Antibody Fv design against a Macrostomum lignano FERM domain-containing protein

Target sequence: MFIVVKYGDNKQQLFNPKCLAQALLANIRERCGCSEDDVLDLSDEDGNVKRISKRLDEDPEIVFRDRESLILVKEIKMTSSEGAEERLYMPLLDQLEDDDSFISEFPGIGEL

Starting Fv, numbered sequentially along each chain: VH: QVQLQQSRAELARPGASVKMSCKASGYISGRYKIQWVKQRPGQALEWIGYIIVGIGETKNNQKFKDKATLTADKSSSTAYMQLSSLTSDDSAVYYCARRIKDRGYWGQGTTLTVSS VL: DIVLTQSPAILSVTPGDSVSLSCRASQSVETSLHWYQQRSHESPRLLITYVSTLMSGIPSRFSGNGSGTDFTLNINSVETEDFGMYFCQQKQGDSRTFGGGTKLEIK

Computed backbone of the complex, before any changes:
């Protein structure tokens, strides 16, 4: 079983998810050249984040399908107008950088 | 209907400052990126910078770092650009723009005329 | 400090002609090269992202190719609505620059 992680200027690499999420994300950081300061995660192509960064001591294989194509994302924090802390994920795939439709993790913000 | 509505044309004197606005409507997300672009008459486009509304992060073209200040008001979905220390070189049309999926959206432009 | 040089500056054609507009970057921009159209008295319009990806609603007579430093916008069978300015743009992090443009005008 392997997953495909998309990042950068239309780049992709294959990863084996049969390990702890911490190990998987460390491999992704190293091989994709990500900042040490970024909180990384993976999203499907519809913006649904797998949230493996919240389960670092677990084996994340169950949340993936074999050969699933995923988008590398980083977590950002913001405060809602009501003061609640919210989490958004910024895509690290350049083709999605300026695409406002890629909203991960906060359903309801942008719907009117 | 996704729209970017920009503020009215401005007439200013050299040395003054102006603040123009760009109101987004029709599709509002937790973060969205508003680009600002300058175009002098008959000339090419110049990228001024962007602001990520929702986070408040800004990036400016180095040429405009002391000229343009980008801000936003999350609650009104409005991005602002303030131009300071105006000269005749600042006379231009200023556009805001964003992208949603495979569609780009542009405001109608705000014309700034700087004259003595 | 990436400079985009567009050529020719002016291209005079008859409707039905096929044309190619050139954009050359002073250094590699990989595939982060984008094309805009601006008709007289209108806002710019994004035609193509990342070299060859057509935006929604853009006619298929437009196409793009290239990589690195040399890029081309192709228009097969120019229509009267296609006359105007064409700009290329590169996006490399905080560096986002436009070319000087090519004016497509009726002969």
């Amino acid at each position: 079983m392997f997953i495909v992680v998309k990042y950068g200027d239309n780049k992709q690499q294959l990863f084996n998810p049969k390990c702890l999420a911490q190990a998987l994300l460390a491999n992704i950081r190293e091989r994709c050249g990500c900042s040490e300061d970024d909180v990384l995660d993976l999203s499907d192509e519809d913006g649904n984040v797998k949230r493996i960064s919240k389960r670092l001591d677990e084996d994340p294989e169950i949340v993936f399908r074999d050969r699933e194509s995923l988008i590398l994302v980083k977590e950002i924090k913001m405060t809602s107008s009501e003061g609640a802390e919210e989490r958004l994920y910024m895509p690290l795939l350049d083709q999605l950088e300026d695409d406002d439709s890629f909203i991960s993790e906060f359903p309801g913000i942008g719907e009117l | 209907q996704v729209q970017l509505q920009q503020s009215r044309a401005e007439l200013a004197r050299p040395g003054a400052s102006v603040k123009m606005s760009c109101k987004a409507s029709g599709y509002i997300s937790g973060r969205y990126k508003i680009q600002w672009v300058k175009q002098r008459p008959g000339q090419a486009l110049e990228w001024i910078g962007y602001i990520i509304v929702g986070i408040g992060e800004t990036k400016n073209n180095q040429k405009f770092k002391d000229k343009a200040t980008l801000t936003a008001d999350k609650s009104s979905s409005t991005a602002y650009m303030q131009l300071s220390s105006l000269t005749s070189d600042d006379s231009a049309v200023y556009y805001c723009a964003r992208r949603i999926k495979d569609r780009g959206y542009w405001g109608q432009g705000t014309t700034l005329t700087v004259s003595s | 400090d990436i400079v985009l040089t567009q050529s020719p500056a002016i291209l005079s054609v008859t409707p039905g002609d096929s044309v190619s507009l050139s954009c050359r970057a002073s250094q590699s921009v990989e595939t982060s090269l984008h094309w805009y159209q601006q008709r007289s008295h209108e806002s710019p319009r994004l035609l193509i992202t990342y070299v060859s990806t057509l935006m929604s609603g853009i006619p298929s007579r437009f196409s793009g190719n290239g990589s690195g430093t040399d890029f081309t916008l192709n228009i097969n069978s120019v229509e009267t609505e296609d006359f105007g300015m064409y700009f290329c743009q590169q996006k490399q992090g905080d560096s986002r620059t436009f070319g000087g443009g090519t004016k497509l005008e009726i002969k």

All structures and binding outcomes here are computational predictions and have not been measured experimentally.

Round 1. Heavy-chain K33L in CDR-H1 gave a far poorer predicted binder than the starting design, which served as the reference. Lys33 had formed a salt bridge with target Asp98 and a backbone hydrogen bond to Asp100. The variant could not be placed reliably, suggesting that this design depended on the charge pair.

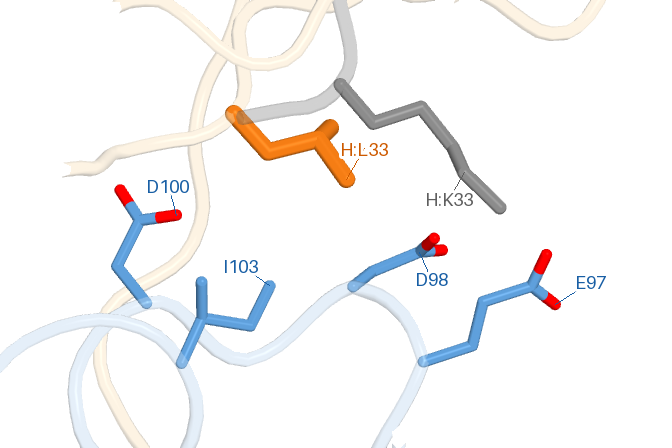
Heavy-chain K33L near target Glu97, Asp98, Asp100 and Ile103, with the old side chain gray, the new one orange and the target blue. In every panel, a dashed line is a polar contact in that particular model; the text counts only contacts that most of the models share.

Round 2. Heavy-chain I28Y (CDR-H1) with I100L (CDR-H3) came out as a predicted loss for binding. Neither isoleucine nor tyrosine at position 28 made lasting contact with the target. Leu100 rested against target Asp100 and Ser101, which Ile100 had only grazed, but the pose moved. Neither replacement could be blamed individually.

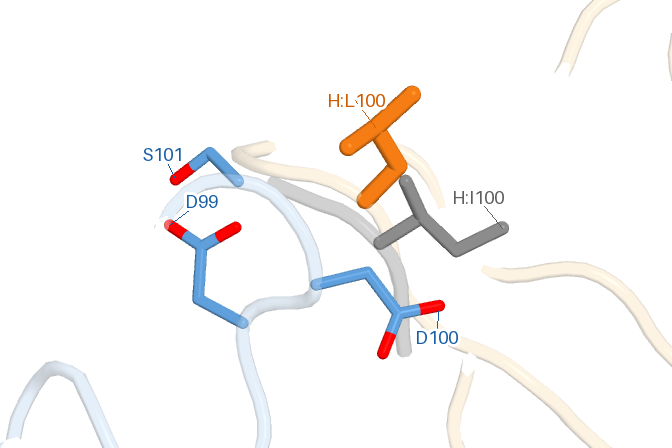
Heavy-chain I100L beside target Asp99, Asp100 and Ser101.

Round 3. With heavy-chain Q35N in CDR-H1, binding was expected to weaken. Gln35 had just reached target Asp98, and the shorter asparagine lost that contact. Reach probably mattered here, and a new hydrogen bond from light-chain Tyr50 to the target Gln95 backbone did not compensate.

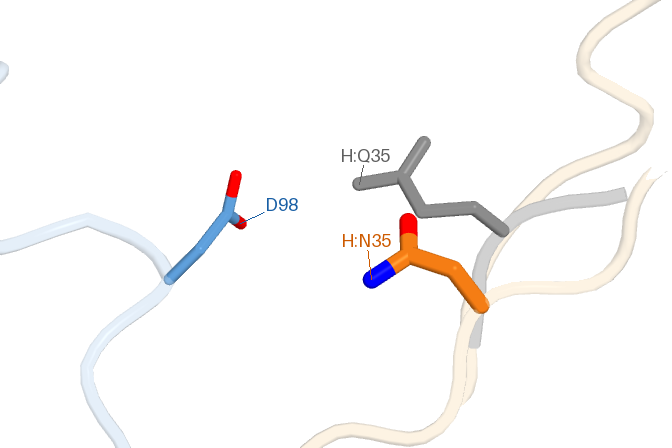
Heavy-chain Q35N near target Asp98.

Round 4. The heavy-chain R99K variant, altered in CDR-H3, was predicted to bind less strongly. Lysine kept both the positive charge and the backbone-to-backbone hydrogen bond with target Asp100, while heavy-chain Lys33 gained contact with target Ile103. These contacts did not explain the decline.

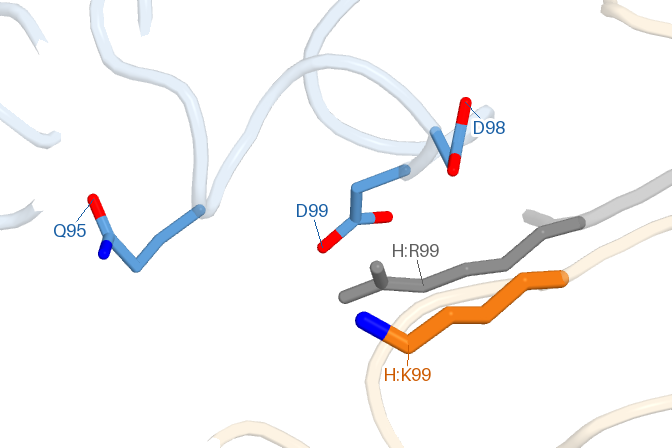
Heavy-chain R99K near target Gln95, Asp98 and Asp99.

Round 5. Heavy-chain R31V with Q35G, both in CDR-H1, made a much poorer predicted binder. Arg31 had lain against target Leu88, and Gln35 had brushed Asp98. Both long polar side chains were removed together, and no dependable binding arrangement emerged to separate their effects.

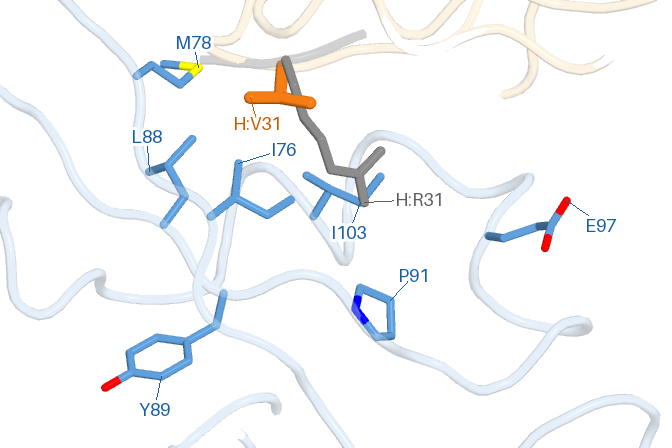
Heavy-chain R31V near target Leu88, Pro91 and Glu97.

Round 6. Heavy-chain Q35N with light-chain E30L (CDR-L1) was a large predicted loss. Leucine removed a negative charge that had sat close to target Asp9, yet the model found no trustworthy placement. The drop exceeded that of Q35N alone, hinting that leucine suited this polar spot poorly, at least in combination.

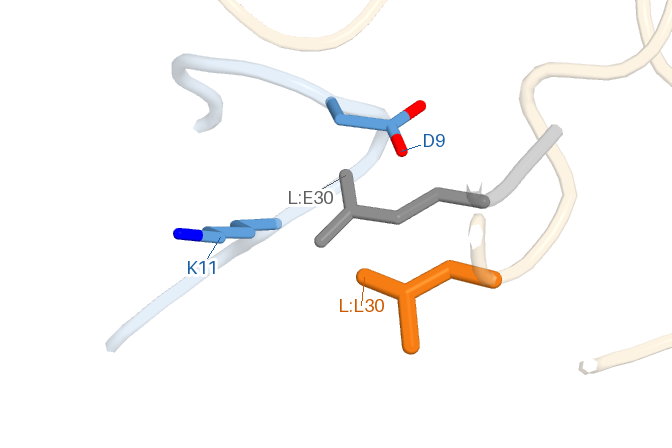
Light-chain E30L near target Asp9 and Lys11.

Round 7. With light-chain E30R, binding was expected to stay about the same. Arginine traded the like-charge contact with target Asp9 for a salt bridge to Asp94. The better charge match brought no clear benefit, and the starting design remained the reference.

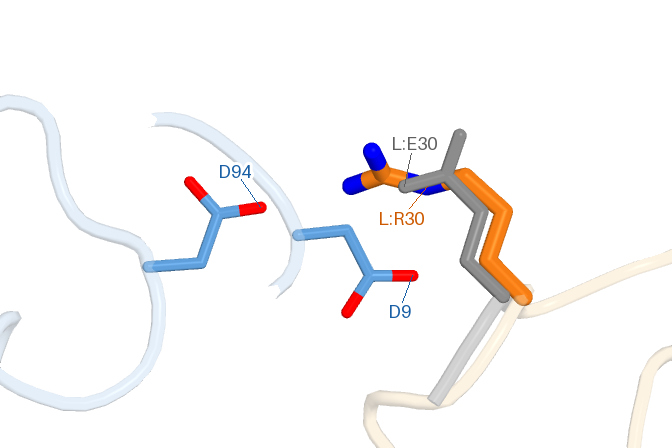
Light-chain E30R with target Asp9 and Asp94, the old binder overlaid on the new pose.

Round 8. The heavy-chain R99W variant was predicted to bind less strongly. Tryptophan kept the backbone bond to target Asp100 and leaned on Asp98, but the pose shifted. Heavy-chain Lys33 lost its salt bridge to target Asp98, although heavy-chain Lys59 gained one to Glu97. Since lysine had also fared worse, this position seemed to prefer arginine specifically.

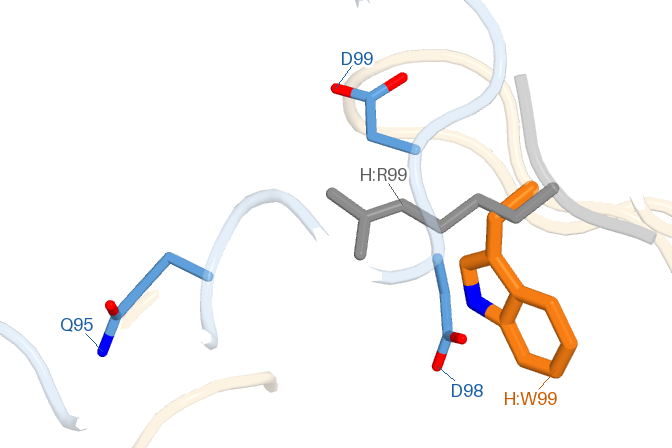
Heavy-chain R99W near target Gln95, Asp98 and Asp99.

Round 9. Heavy-chain G54N with E57Y, both in CDR-H2, gave a far better predicted binder, and the variant became the reference. Glu57 had made no stable contact, whereas Tyr57 covered target Ile76, Met78 and Met90, a hydrophobic strand surface well suited to an aromatic ring. Position 54 only exchanged a glancing contact with target Met78 for one with Phe106. Heavy-chain Arg31 also gained hydrogen bonds to the target backbone at Leu96 and Glu97. Tyrosine looked like the main contributor, but the two replacements were not tested separately.

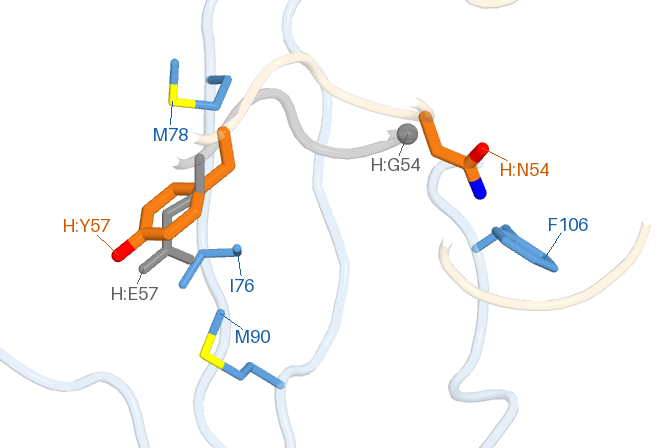
Heavy-chain E57Y and G54N with target Ile76, Met78, Met90 and Phe106, the old binder overlaid on the new pose.

Round 10. Light-chain T31I in CDR-L1 was a severe predicted loss. Thr31 had hydrogen-bonded to target Asp9 through both backbone and side chain, while isoleucine, lacking a hydroxyl, merely skimmed Asp9 and Asn10. The pose moved and heavy-chain contacts with target Leu88 and Met78 disappeared, so the threonine may have helped orient the whole Fv.

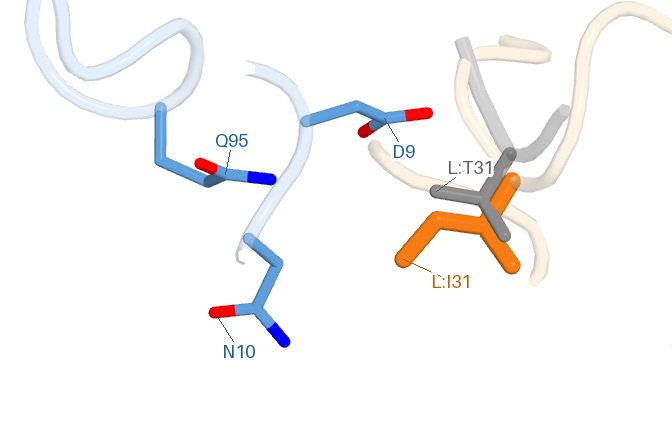
Light-chain T31I near target Asp9, Asn10 and Gln95.

Round 11. With heavy-chain I55Y in CDR-H2, binding was expected to improve, and the replacement joined the reference. Ile55 had contacted target Ile76, Met78, Glu86 and Leu88. Tyr55 kept only Leu88, which heavy-chain Tyr57 now reached too. The two rings may have fitted the hydrophobic surface better together.

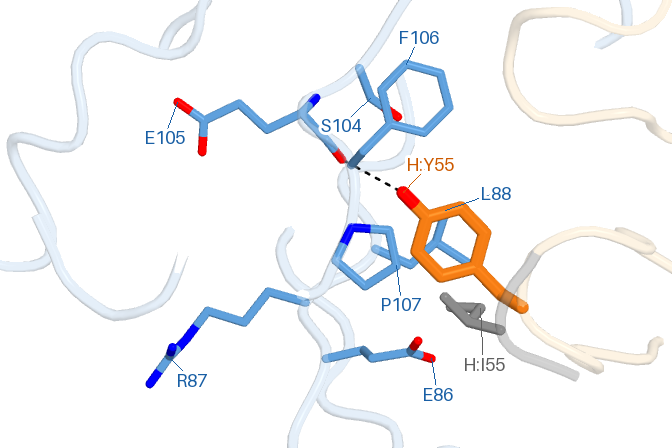
Heavy-chain I55Y near target Glu86, Leu88, Glu105 and Phe106.

Round 12. The heavy-chain Y32S variant, altered in CDR-H1, was predicted to bind about as strongly as the reference and was not kept. Both side chains sat at the fringe of target Asp100, so the ring seemed dispensable. Heavy-chain Arg99 gained contacts with target Gln95 and Asp99, while heavy-chain Arg31 left Leu88.

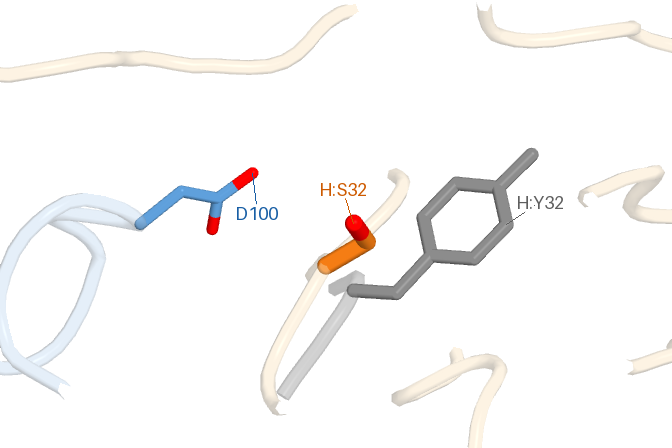
Heavy-chain Y32S beside target Asp100.

Round 13. Heavy-chain G56M in CDR-H2 was modelled as on par with the reference and was set aside. Glycine had been marginally in contact with target Met78, and methionine found no steady partner. The added hydrophobic bulk apparently had nothing to bury itself against.

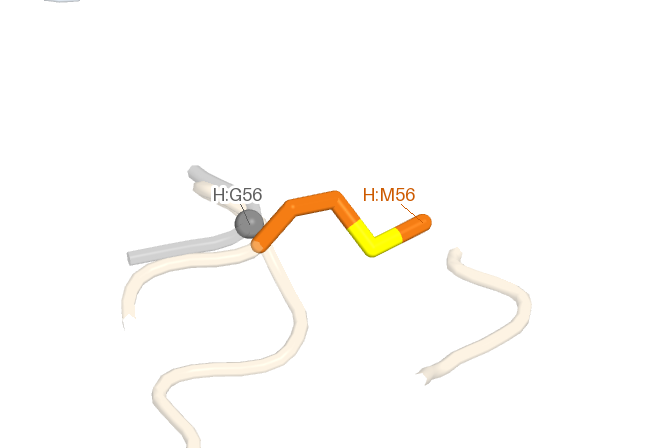
Heavy-chain G56M, with no target residue close enough to be drawn.

Round 14. Heavy-chain Q35R with Y57M amounted to a large predicted loss. Arg35 replaced glutamine's hydrogen bond to target Asp98 with a salt bridge and a bond to its backbone, but light-chain Arg96 lost its own bridge to that aspartate. Met57 retained only target Ile76, giving up Met78, Leu88 and Met90. Crowded charges, reduced hydrophobic cover or both could have been responsible.

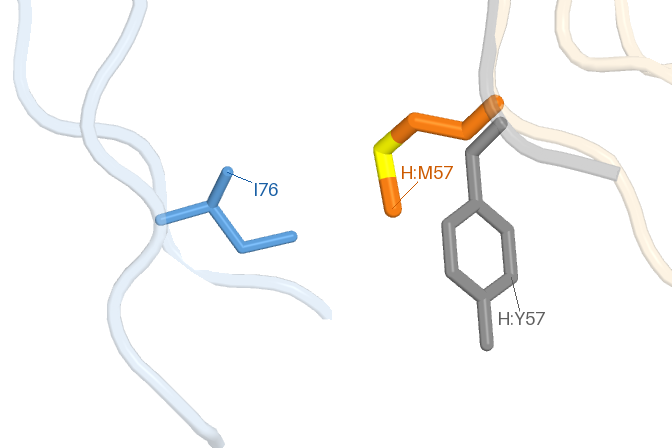
Heavy-chain Y57M with target Ile76, the old binder overlaid on the new pose.

Round 15. With heavy-chain Y55I and Y57L together, binding was expected to weaken. Ile55 still met target Leu88, but Leu57 held only Met78, and heavy-chain Arg31 and Ile52 both came away from Leu88. Isoleucine had already done worse than tyrosine at 55, so any further cost from Leu57 was uncertain.

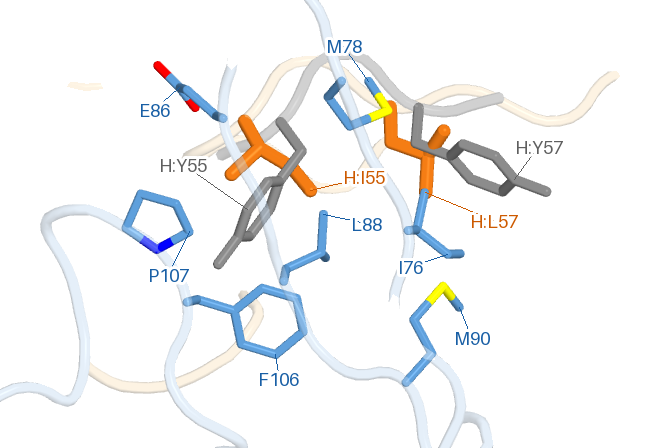
Heavy-chain Y55I and Y57L near target Ile76, Met78, Leu88 and Met90.

Round 16. The heavy-chain R31V variant was predicted to bind about as strongly as the reference and was not kept. Valine gave up arginine's contacts with target Leu88 and Pro91 and its hydrogen bonds to the Leu96, Glu97 and Asp99 backbone. Heavy-chain Lys33 also lost its salt bridge to target Asp98. New bonds from heavy-chain Tyr50 and Lys59 to target Glu97 may have offset these losses.

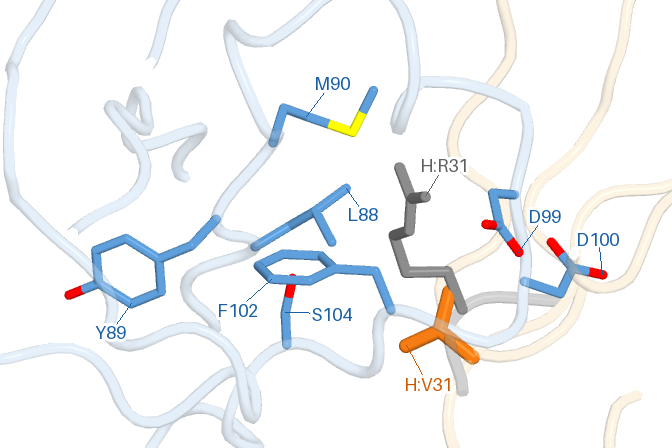
Heavy-chain R31V near target Leu88, Met90, Asp99 and Asp100.

Round 17. Heavy-chain K33L, tried on the current reference, gave a better predicted binder and was carried forward. Leucine lost the salt bridge to target Asp98 and a hydrogen bond to the Glu97 backbone, but still lay against Asp98 and kept its backbone bond to Asp100. Heavy-chain Tyr50 and Lys59 now engaged target Glu97. The reversal from round 1 suggested that the remodelled CDR-H2 held the Fv well enough to free position 33 from supplying a charge.

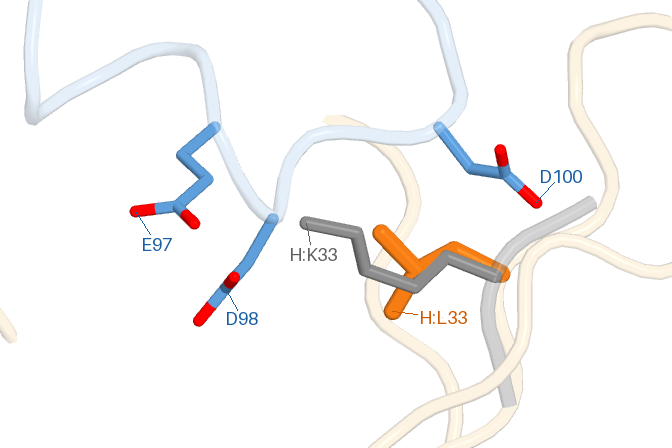
Heavy-chain K33L beside target Glu97, Asp98 and Asp100.

Round 18. Heavy-chain G30Y in CDR-H1 was predicted to be neutral for binding and was not kept. Tyrosine settled against target Ile103 and Phe106, where glycine had only grazed Asp100 and Ile103, and heavy-chain Ser29 gained hydrogen bonds to target Asp100. Why the added contacts brought no gain was unclear.

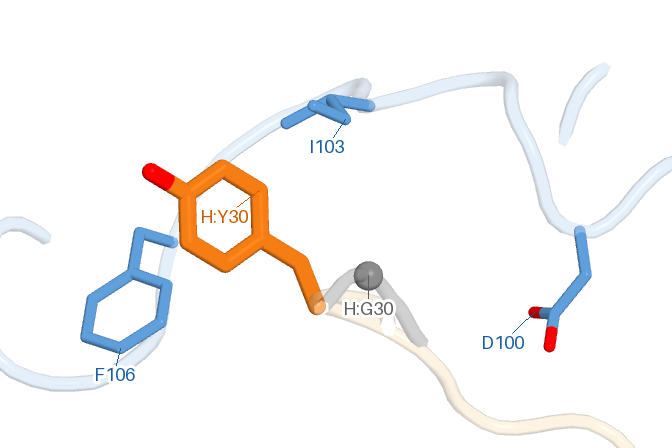
Heavy-chain G30Y near target Asp100, Ile103 and Phe106.

The best design was the round 17 variant, carrying heavy-chain K33L, G54N, I55Y and E57Y. Its interface was modelled with confidence, and it was predicted to bind far better than the starting Fv.

Final sequence: VH: QVQLQQSRAELARPGASVKMSCKASGYISGRYLIQWVKQRPGQALEWIGYIIVNYGYTKNNQKFKDKATLTADKSSSTAYMQLSSLTSDDSAVYYCARRIKDRGYWGQGTTLTVSS VL: DIVLTQSPAILSVTPGDSVSLSCRASQSVETSLHWYQQRSHESPRLLITYVSTLMSGIPSRFSGNGSGTDFTLNINSVETEDFGMYFCQQKQGDSRTFGGGTKLEIK

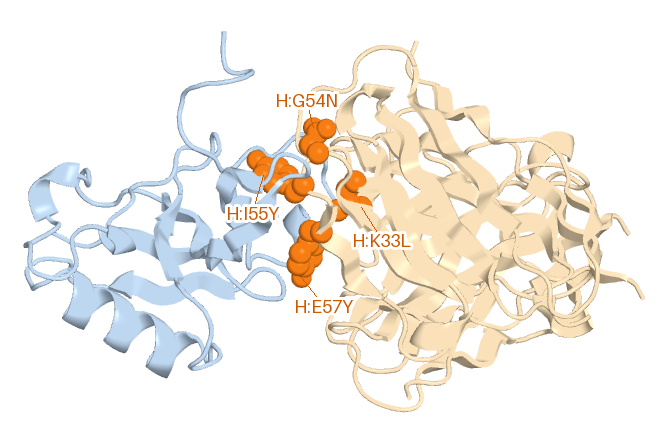
The final complex, with the target pale blue, the binder pale orange and the side chains that differ from the start as orange spheres.

Overall, the predictions favored aromatic cover for the target's hydrophobic strands. Heavy-chain Tyr55 and Tyr57, supported by Ile52, covered target Ile76, Met78, Leu88 and Met90, and Tyr55 also hydrogen-bonded to Glu105.

Along the target's acidic stretch from Glu97 to Asp100, the predictions favored well-placed positive charges and hydrogen-bonding groups. Heavy-chain Lys59 and Tyr50 and light-chain Arg96 met Glu97. Light-chain Lys91 and Arg96 and heavy-chain Gln35 met Asp98, and heavy-chain Arg98 paired with Asp100. Arginine was preferred at heavy-chain 99, and leucine at heavy-chain 33 only after CDR-H2 had been remodelled. Target Asp9 favored the hydroxyl of light-chain Thr31.

The predictions argued against losing that hydroxyl, shortening heavy-chain Gln35 or exchanging the CDR-H2 tyrosines for aliphatic side chains. Arginine at light-chain 30 or added bulk at heavy-chain 30 or 56 offered no expected gain.